# Nanobody mutations against a YdhG-like domain-containing protein

Target, a YdhG-like domain-containing protein: MGTIDDYLGGLDDHDRAAIERVYAIARELVPEAEQGTSYGMPALIYHGKPLLSVMRTKKHIGVYPFGQDAVTAAAPLLDGFDHDKGTIRFQPNTPLPDDTIAAFVLFRRDQIG

Starting nanobody, numbered sequentially along the chain: EVQLVESGGGLVQPGGSLRLSCAASGRTFSELTMGWFRQAPGQEREFVALITPGDGKTDYSDSAKGRFTISRDNAKNTVYLQMNSLKPEDTGVYFCAALALRGRPDLYWGQGTQVTVSS

All structures and effects on binding here are computed rather than measured, and may be mistaken.

## Isoleucine in place of Pro105

Q: With the starting nanobody as the reference, what does isoleucine in place of Pro105 in CDR3 do?

A: It is expected to reduce affinity. Proline rests against the target's Leu29 and Ala102, and its ring may help shape the loop. The mutant cannot be placed reliably, so its contacts are unknown.

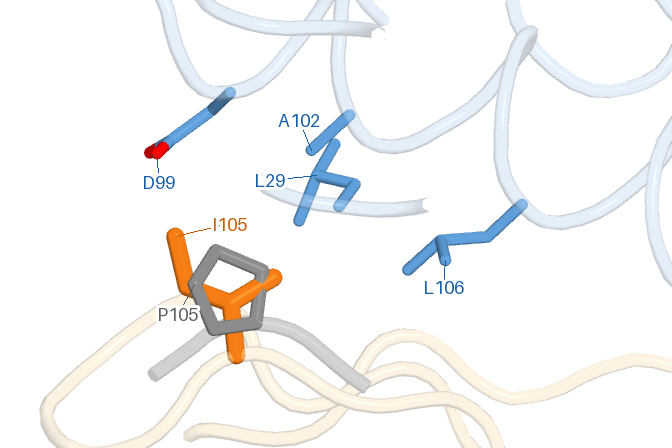
Isoleucine (orange) in place of Pro105 (gray), with target Leu29, Asp99, Ala102 and Leu106 (blue). Only one of the repeated predictions is pictured each time, with dashes for its possible hydrogen bonds; the description keeps to bonds found in a majority of the models.

## Tyrosine in place of Thr33, isoleucine in place of Leu50

Q: What about tyrosine in place of Thr33 in CDR1, with isoleucine in place of Leu50 in CDR2?

A: The pair is expected to enhance affinity greatly, and this mutant becomes the reference. Tyrosine reaches target Leu77, where threonine had no lasting contact. Isoleucine keeps target Pro76 and adds Phe107. Elsewhere, binder Phe47, Thr52 and Asp62 gain contacts with target Asp69, Pro76 and Lys85, respectively. Fuller coverage of nonpolar surface probably helps, though neither mutation can be credited alone.

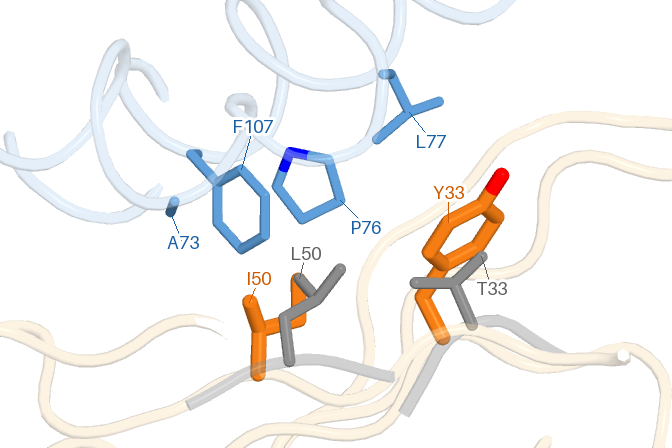
Tyrosine and isoleucine in place of Thr33 and Leu50, with target Pro76, Leu77 and Phe107.

## Glycine in place of Asp106

Q: How does glycine in place of Asp106 in CDR3 fare?

A: A large reduction in affinity is expected. The salt bridge to target Arg109 disappears, glycine only grazes target Leu106, and binder Leu107 loses its packing there. A new bridge from binder Arg102 to target Asp99 apparently cannot compensate.

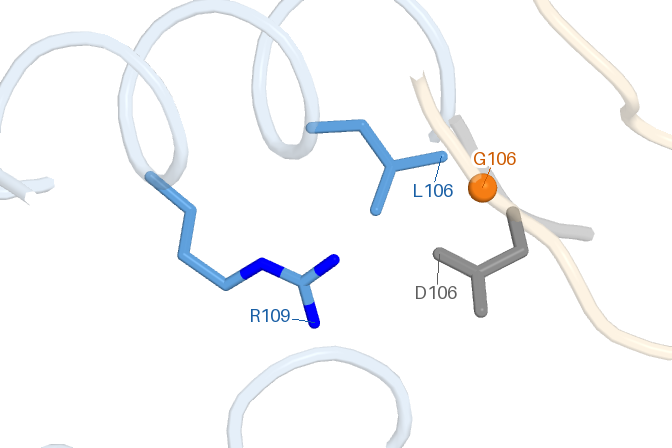
Glycine in place of Asp106, with target Leu106 and Arg109.

## Isoleucine in place of Leu101

Q: Does isoleucine in place of Leu101 in CDR3 matter?

A: Yes, it is expected to reduce affinity. Both isomers lie against target Asp99, so the contacts leave the difference unexplained.

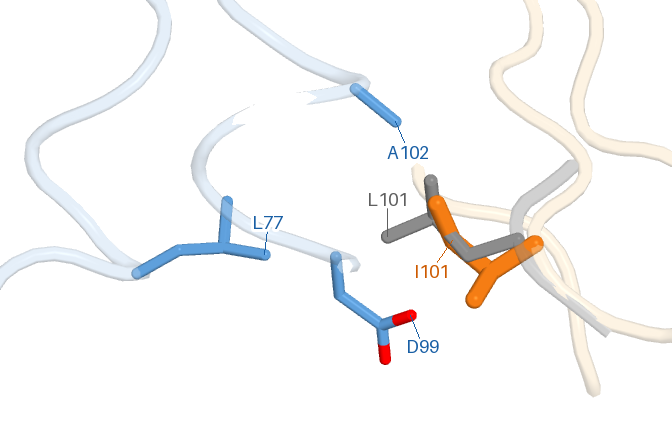
Isoleucine in place of Leu101, with target Leu77, Asp99 and Ala102.

## Arginine in place of Pro105

Q: What happens with arginine in place of Pro105?

A: Enhanced affinity is expected, and the mutation joins the reference. Arginine gives up proline's contact with target Leu29, keeps Ala102 and forms a salt bridge with Asp99. Its long, positively charged side chain seems to suit this acidic spot.

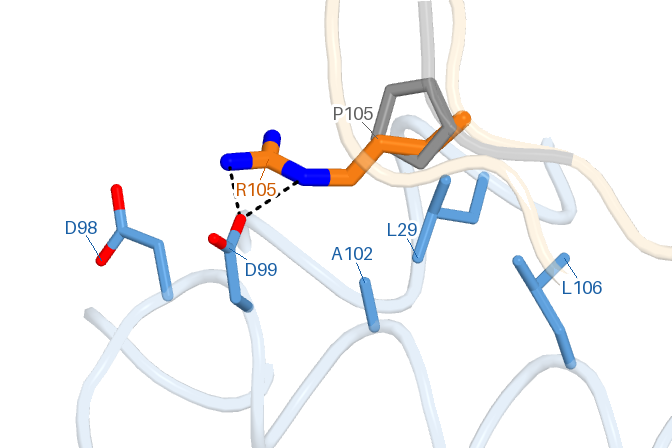
Arginine in place of Pro105, with target Leu29, Asp99 and Ala102.

## Alanine in place of Arg105, threonine in place of Asp106

Q: What follows from alanine in place of Arg105 and threonine in place of Asp106?

A: Together they are expected to reduce affinity sharply. The salt bridges to target Asp99 and Arg109 both vanish, and the small, neutral replacements only skim the surface.

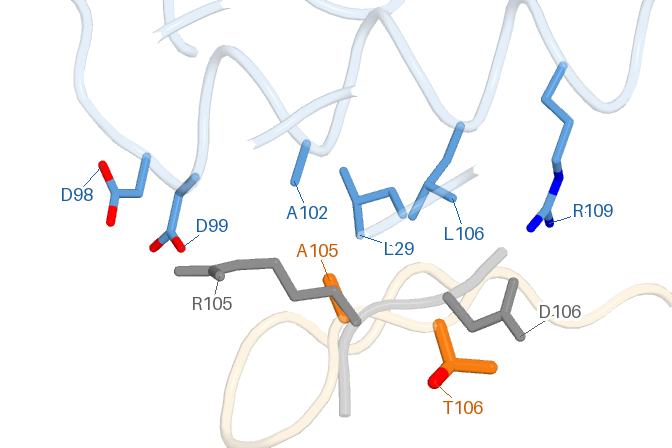
Alanine and threonine in place of Arg105 and Asp106, with target Asp99 and Arg109.

## Arginine in place of Leu101, glutamate in place of Asp106

Q: And arginine in place of Leu101, with glutamate in place of Asp106?

A: Predicted affinity is greatly reduced, although arginine adds a salt bridge to target Asp99 and glutamate keeps the one to Arg109. Binder Leu99 and Leu107 lose their packing against target Phe107 and Asp110, respectively, suggesting that the longer side chains shift the loop.

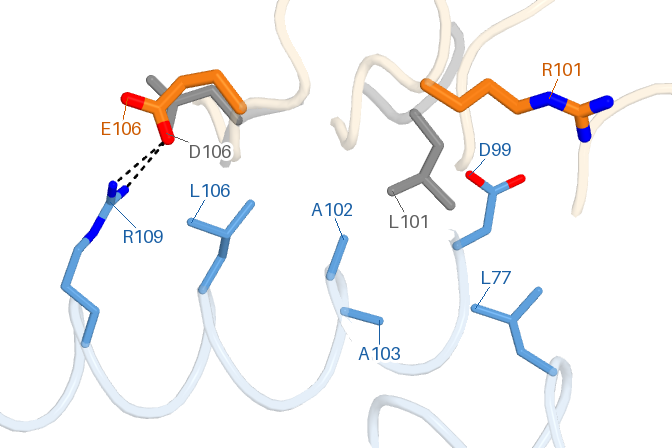
Arginine and glutamate in place of Leu101 and Asp106, with target Asp99 and Arg109.

## Serine in place of Arg105

Q: What does serine in place of Arg105 do?

A: It is expected to reduce affinity substantially. Short and uncharged, serine loses the bridge to target Asp99 and merely brushes Leu29, Ala102 and Leu106.

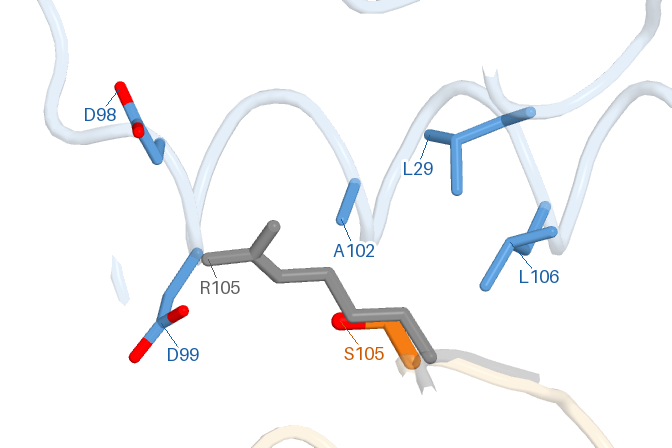
Serine in place of Arg105, with target Leu29, Asp99 and Ala102.

## Isoleucine in place of Leu101, phenylalanine in place of Leu107

Q: How does CDR3 take isoleucine in place of Leu101 plus phenylalanine in place of Leu107?

A: Much reduced affinity is expected. Binder Leu101 meets target Asp99, while binder Leu107 sits against target Leu106, Phe107 and Asp110. An aromatic ring might crowd that site, but the mutant has no dependable modelled position to confirm this.

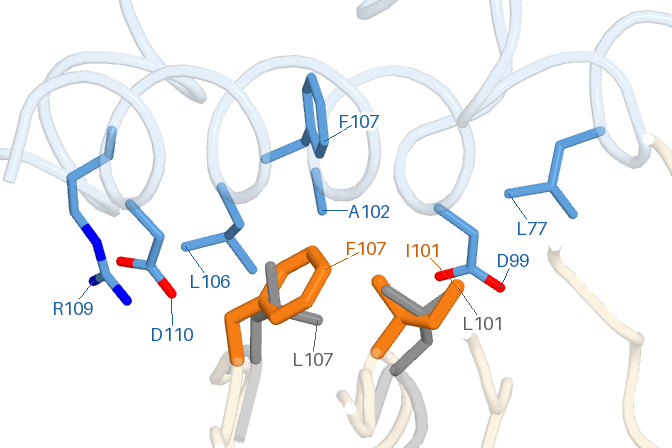
Isoleucine and phenylalanine in place of Leu101 and Leu107, with target Asp99, Leu106, Phe107 and Asp110.

## Isoleucine in place of Arg105

Q: What about isoleucine in place of Arg105?

A: This mutation is expected to reduce affinity. Nonpolar contact with target Leu29 replaces the Asp99 bridge and Ala102 packing, apparently a poor exchange.

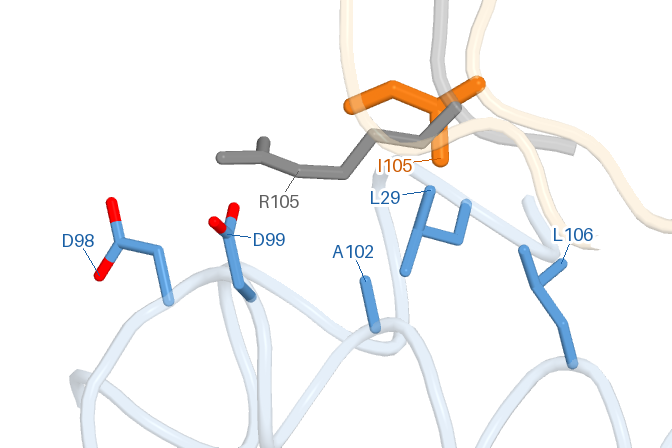
Isoleucine in place of Arg105, with target Leu29, Asp99 and Ala102.

## Leucine in place of Arg105

Q: How does leucine in place of Arg105 compare with the reference?

A: The expected reduction in affinity is large. Leucine has no charge to pair with target Asp99, and the modelled complex is too uncertain to show what it touches instead.

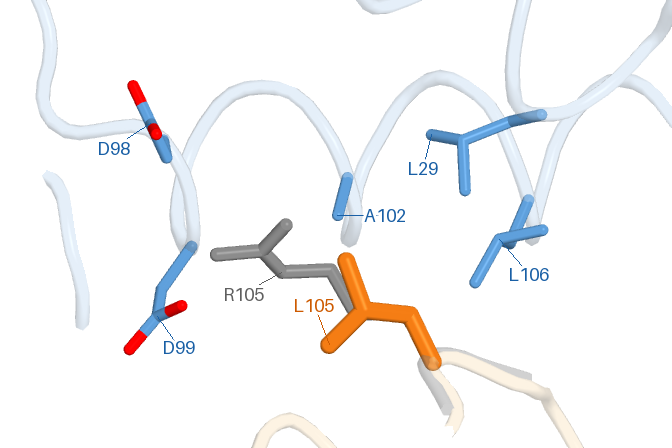
Leucine in place of Arg105, with target Leu29, Asp99 and Ala102.

## Arginine in place of Tyr33

Q: What comes of arginine in place of Tyr33 in CDR1?

A: It is expected to reduce affinity strongly. Arginine still meets target Leu77, but a charge probably suits that nonpolar neighbor poorly. Binder Phe47 and Leu99 also lose their packing against target Ala73 and Phe107, respectively.

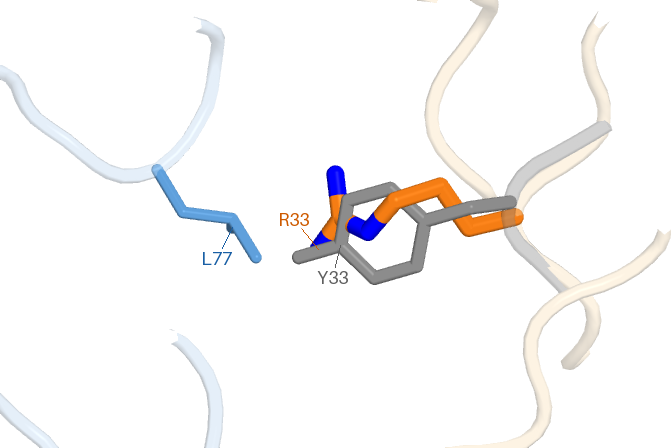
Arginine in place of Tyr33, with target Leu77.

## Phenylalanine in place of Ile50

Q: How does phenylalanine in place of Ile50 in CDR2 fare?

A: Reduced affinity is expected. In the current reference, isoleucine packs only against target Pro76, whereas the ring also reaches Phe107. Binder Phe37 gains target Ala73, but binder Leu99 loses target Phe107, so the extra bulk may displace useful packing.

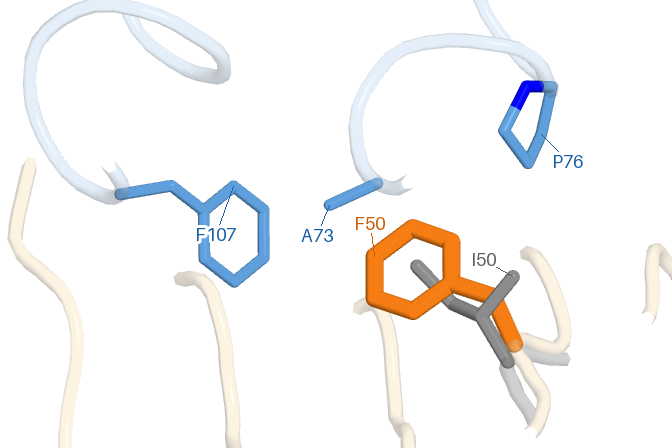
Phenylalanine in place of Ile50, with target Ala73, Pro76 and Phe107.

## Tryptophan in place of Tyr33

Q: What does tryptophan in place of Tyr33 change?

A: It is expected to reduce affinity. The larger ring keeps target Leu77 and adds Pro76, yet binder Leu99 again parts from target Phe107. A local gain may be costing fit elsewhere.

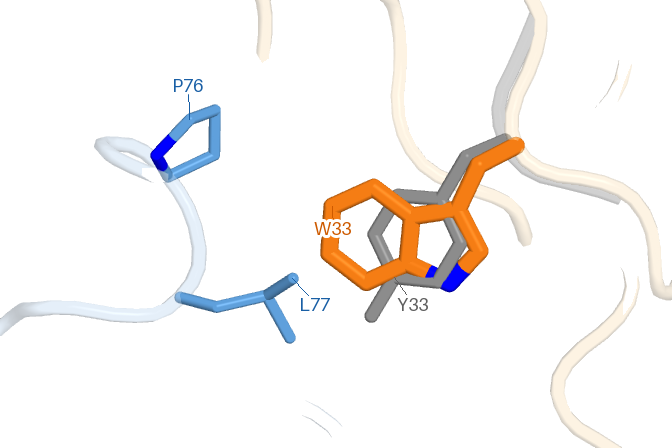
Tryptophan in place of Tyr33, with target Pro76 and Leu77.

## Asparagine in place of Asp59

Q: What happens with asparagine in place of Asp59 in CDR2?

A: Greatly enhanced affinity is expected, making this mutant the reference. Aspartate hardly reaches target Ala75 and Pro76, whereas asparagine settles against Pro76 and hydrogen-bonds to the backbone of target Thr72. Unlike a carboxylate, its amide can donate a hydrogen bond to a backbone carbonyl, which plausibly explains the gain.

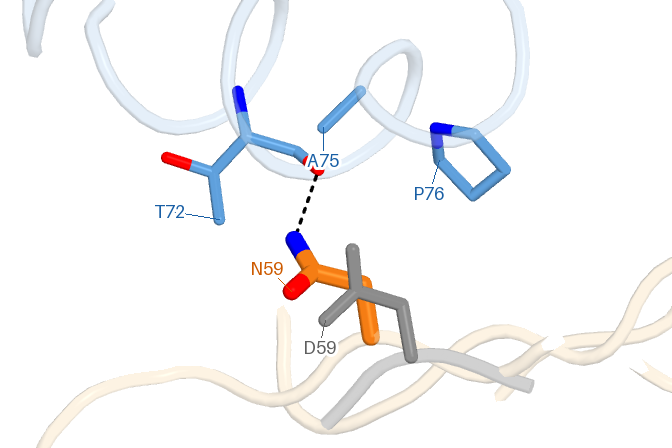
Asparagine in place of Asp59, with target Thr72, Ala75 and Pro76.

## Isoleucine in place of Leu99, threonine in place of Arg105

Q: What about isoleucine in place of Leu99 with threonine in place of Arg105, both in CDR3?

A: The combination is expected to reduce affinity markedly. It reshapes the side chain lying against target Ala103 and Phe107 and removes the charge paired with Asp99. No trustworthy arrangement of the complex emerges, and the two effects cannot be separated.

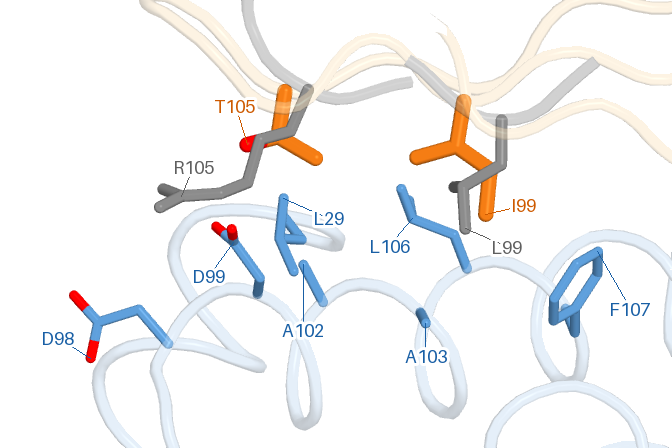
Isoleucine and threonine in place of Leu99 and Arg105, with target Asp99, Ala103 and Phe107.

## Lysine in place of Tyr33

Q: What does lysine in place of Tyr33 do?

A: Predicted affinity is steeply reduced. Lysine keeps contact with target Leu77, and binder Arg105 gains target Leu29 and a bridge to Asp98, but binder Leu99 loses target Phe107. As with arginine, a flexible, charged chain seems a poor substitute for tyrosine's ring.

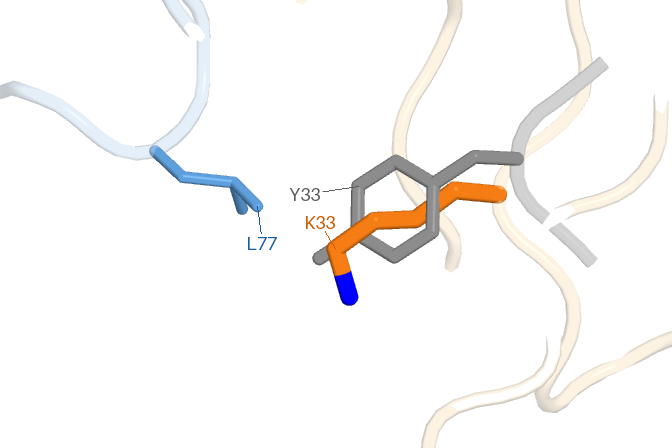
Lysine in place of Tyr33, with target Leu77.

## What the predictions favor

The best design carries tyrosine in place of Thr33, isoleucine in place of Leu50, asparagine in place of Asp59 and arginine in place of Pro105. Its interface is modelled with confidence, and the mutations together are expected to enhance affinity greatly over the start.

Its sequence: EVQLVESGGGLVQPGGSLRLSCAASGRTFSELYMGWFRQAPGQEREFVAIITPGDGKTNYSDSAKGRFTISRDNAKNTVYLQMNSLKPEDTGVYFCAALALRGRRDLYWGQGTQVTVSS

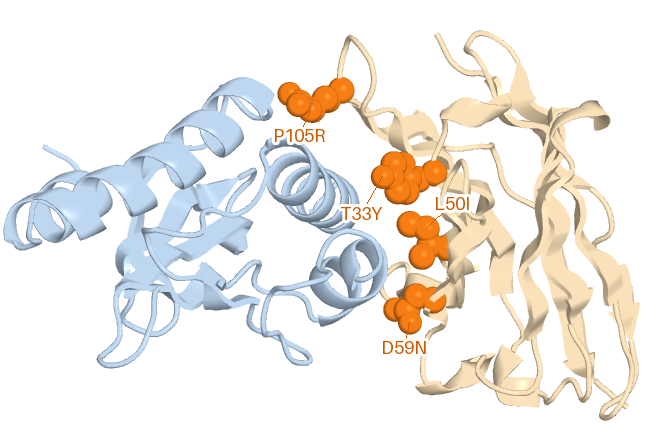
The final complex, with the target pale blue, the binder pale orange and the mutated side chains as orange spheres.

The predictions favor snug coverage of the target's nonpolar Ala73, Pro76, Leu77, Ala103, Leu106 and Phe107. The binder supplies it through aromatic Tyr33, Phe37 and Phe47 and aliphatic Ile50, Leu99 and Leu107. Around this patch, they favor matched polar groups: a neutral amide at binder position 59 for the backbone of target Thr72, arginine at 105 for target Asp99, and aspartate at 106 for target Arg109.

They argue against positive charge at binder position 33, extra bulk at 33 or 50, isoleucine at 101, and neutral residues at 105 or 106. Added contacts alone are a poor guide: several mutants gain some while losing the packing of binder Leu99 against target Phe107, and each has lower predicted affinity.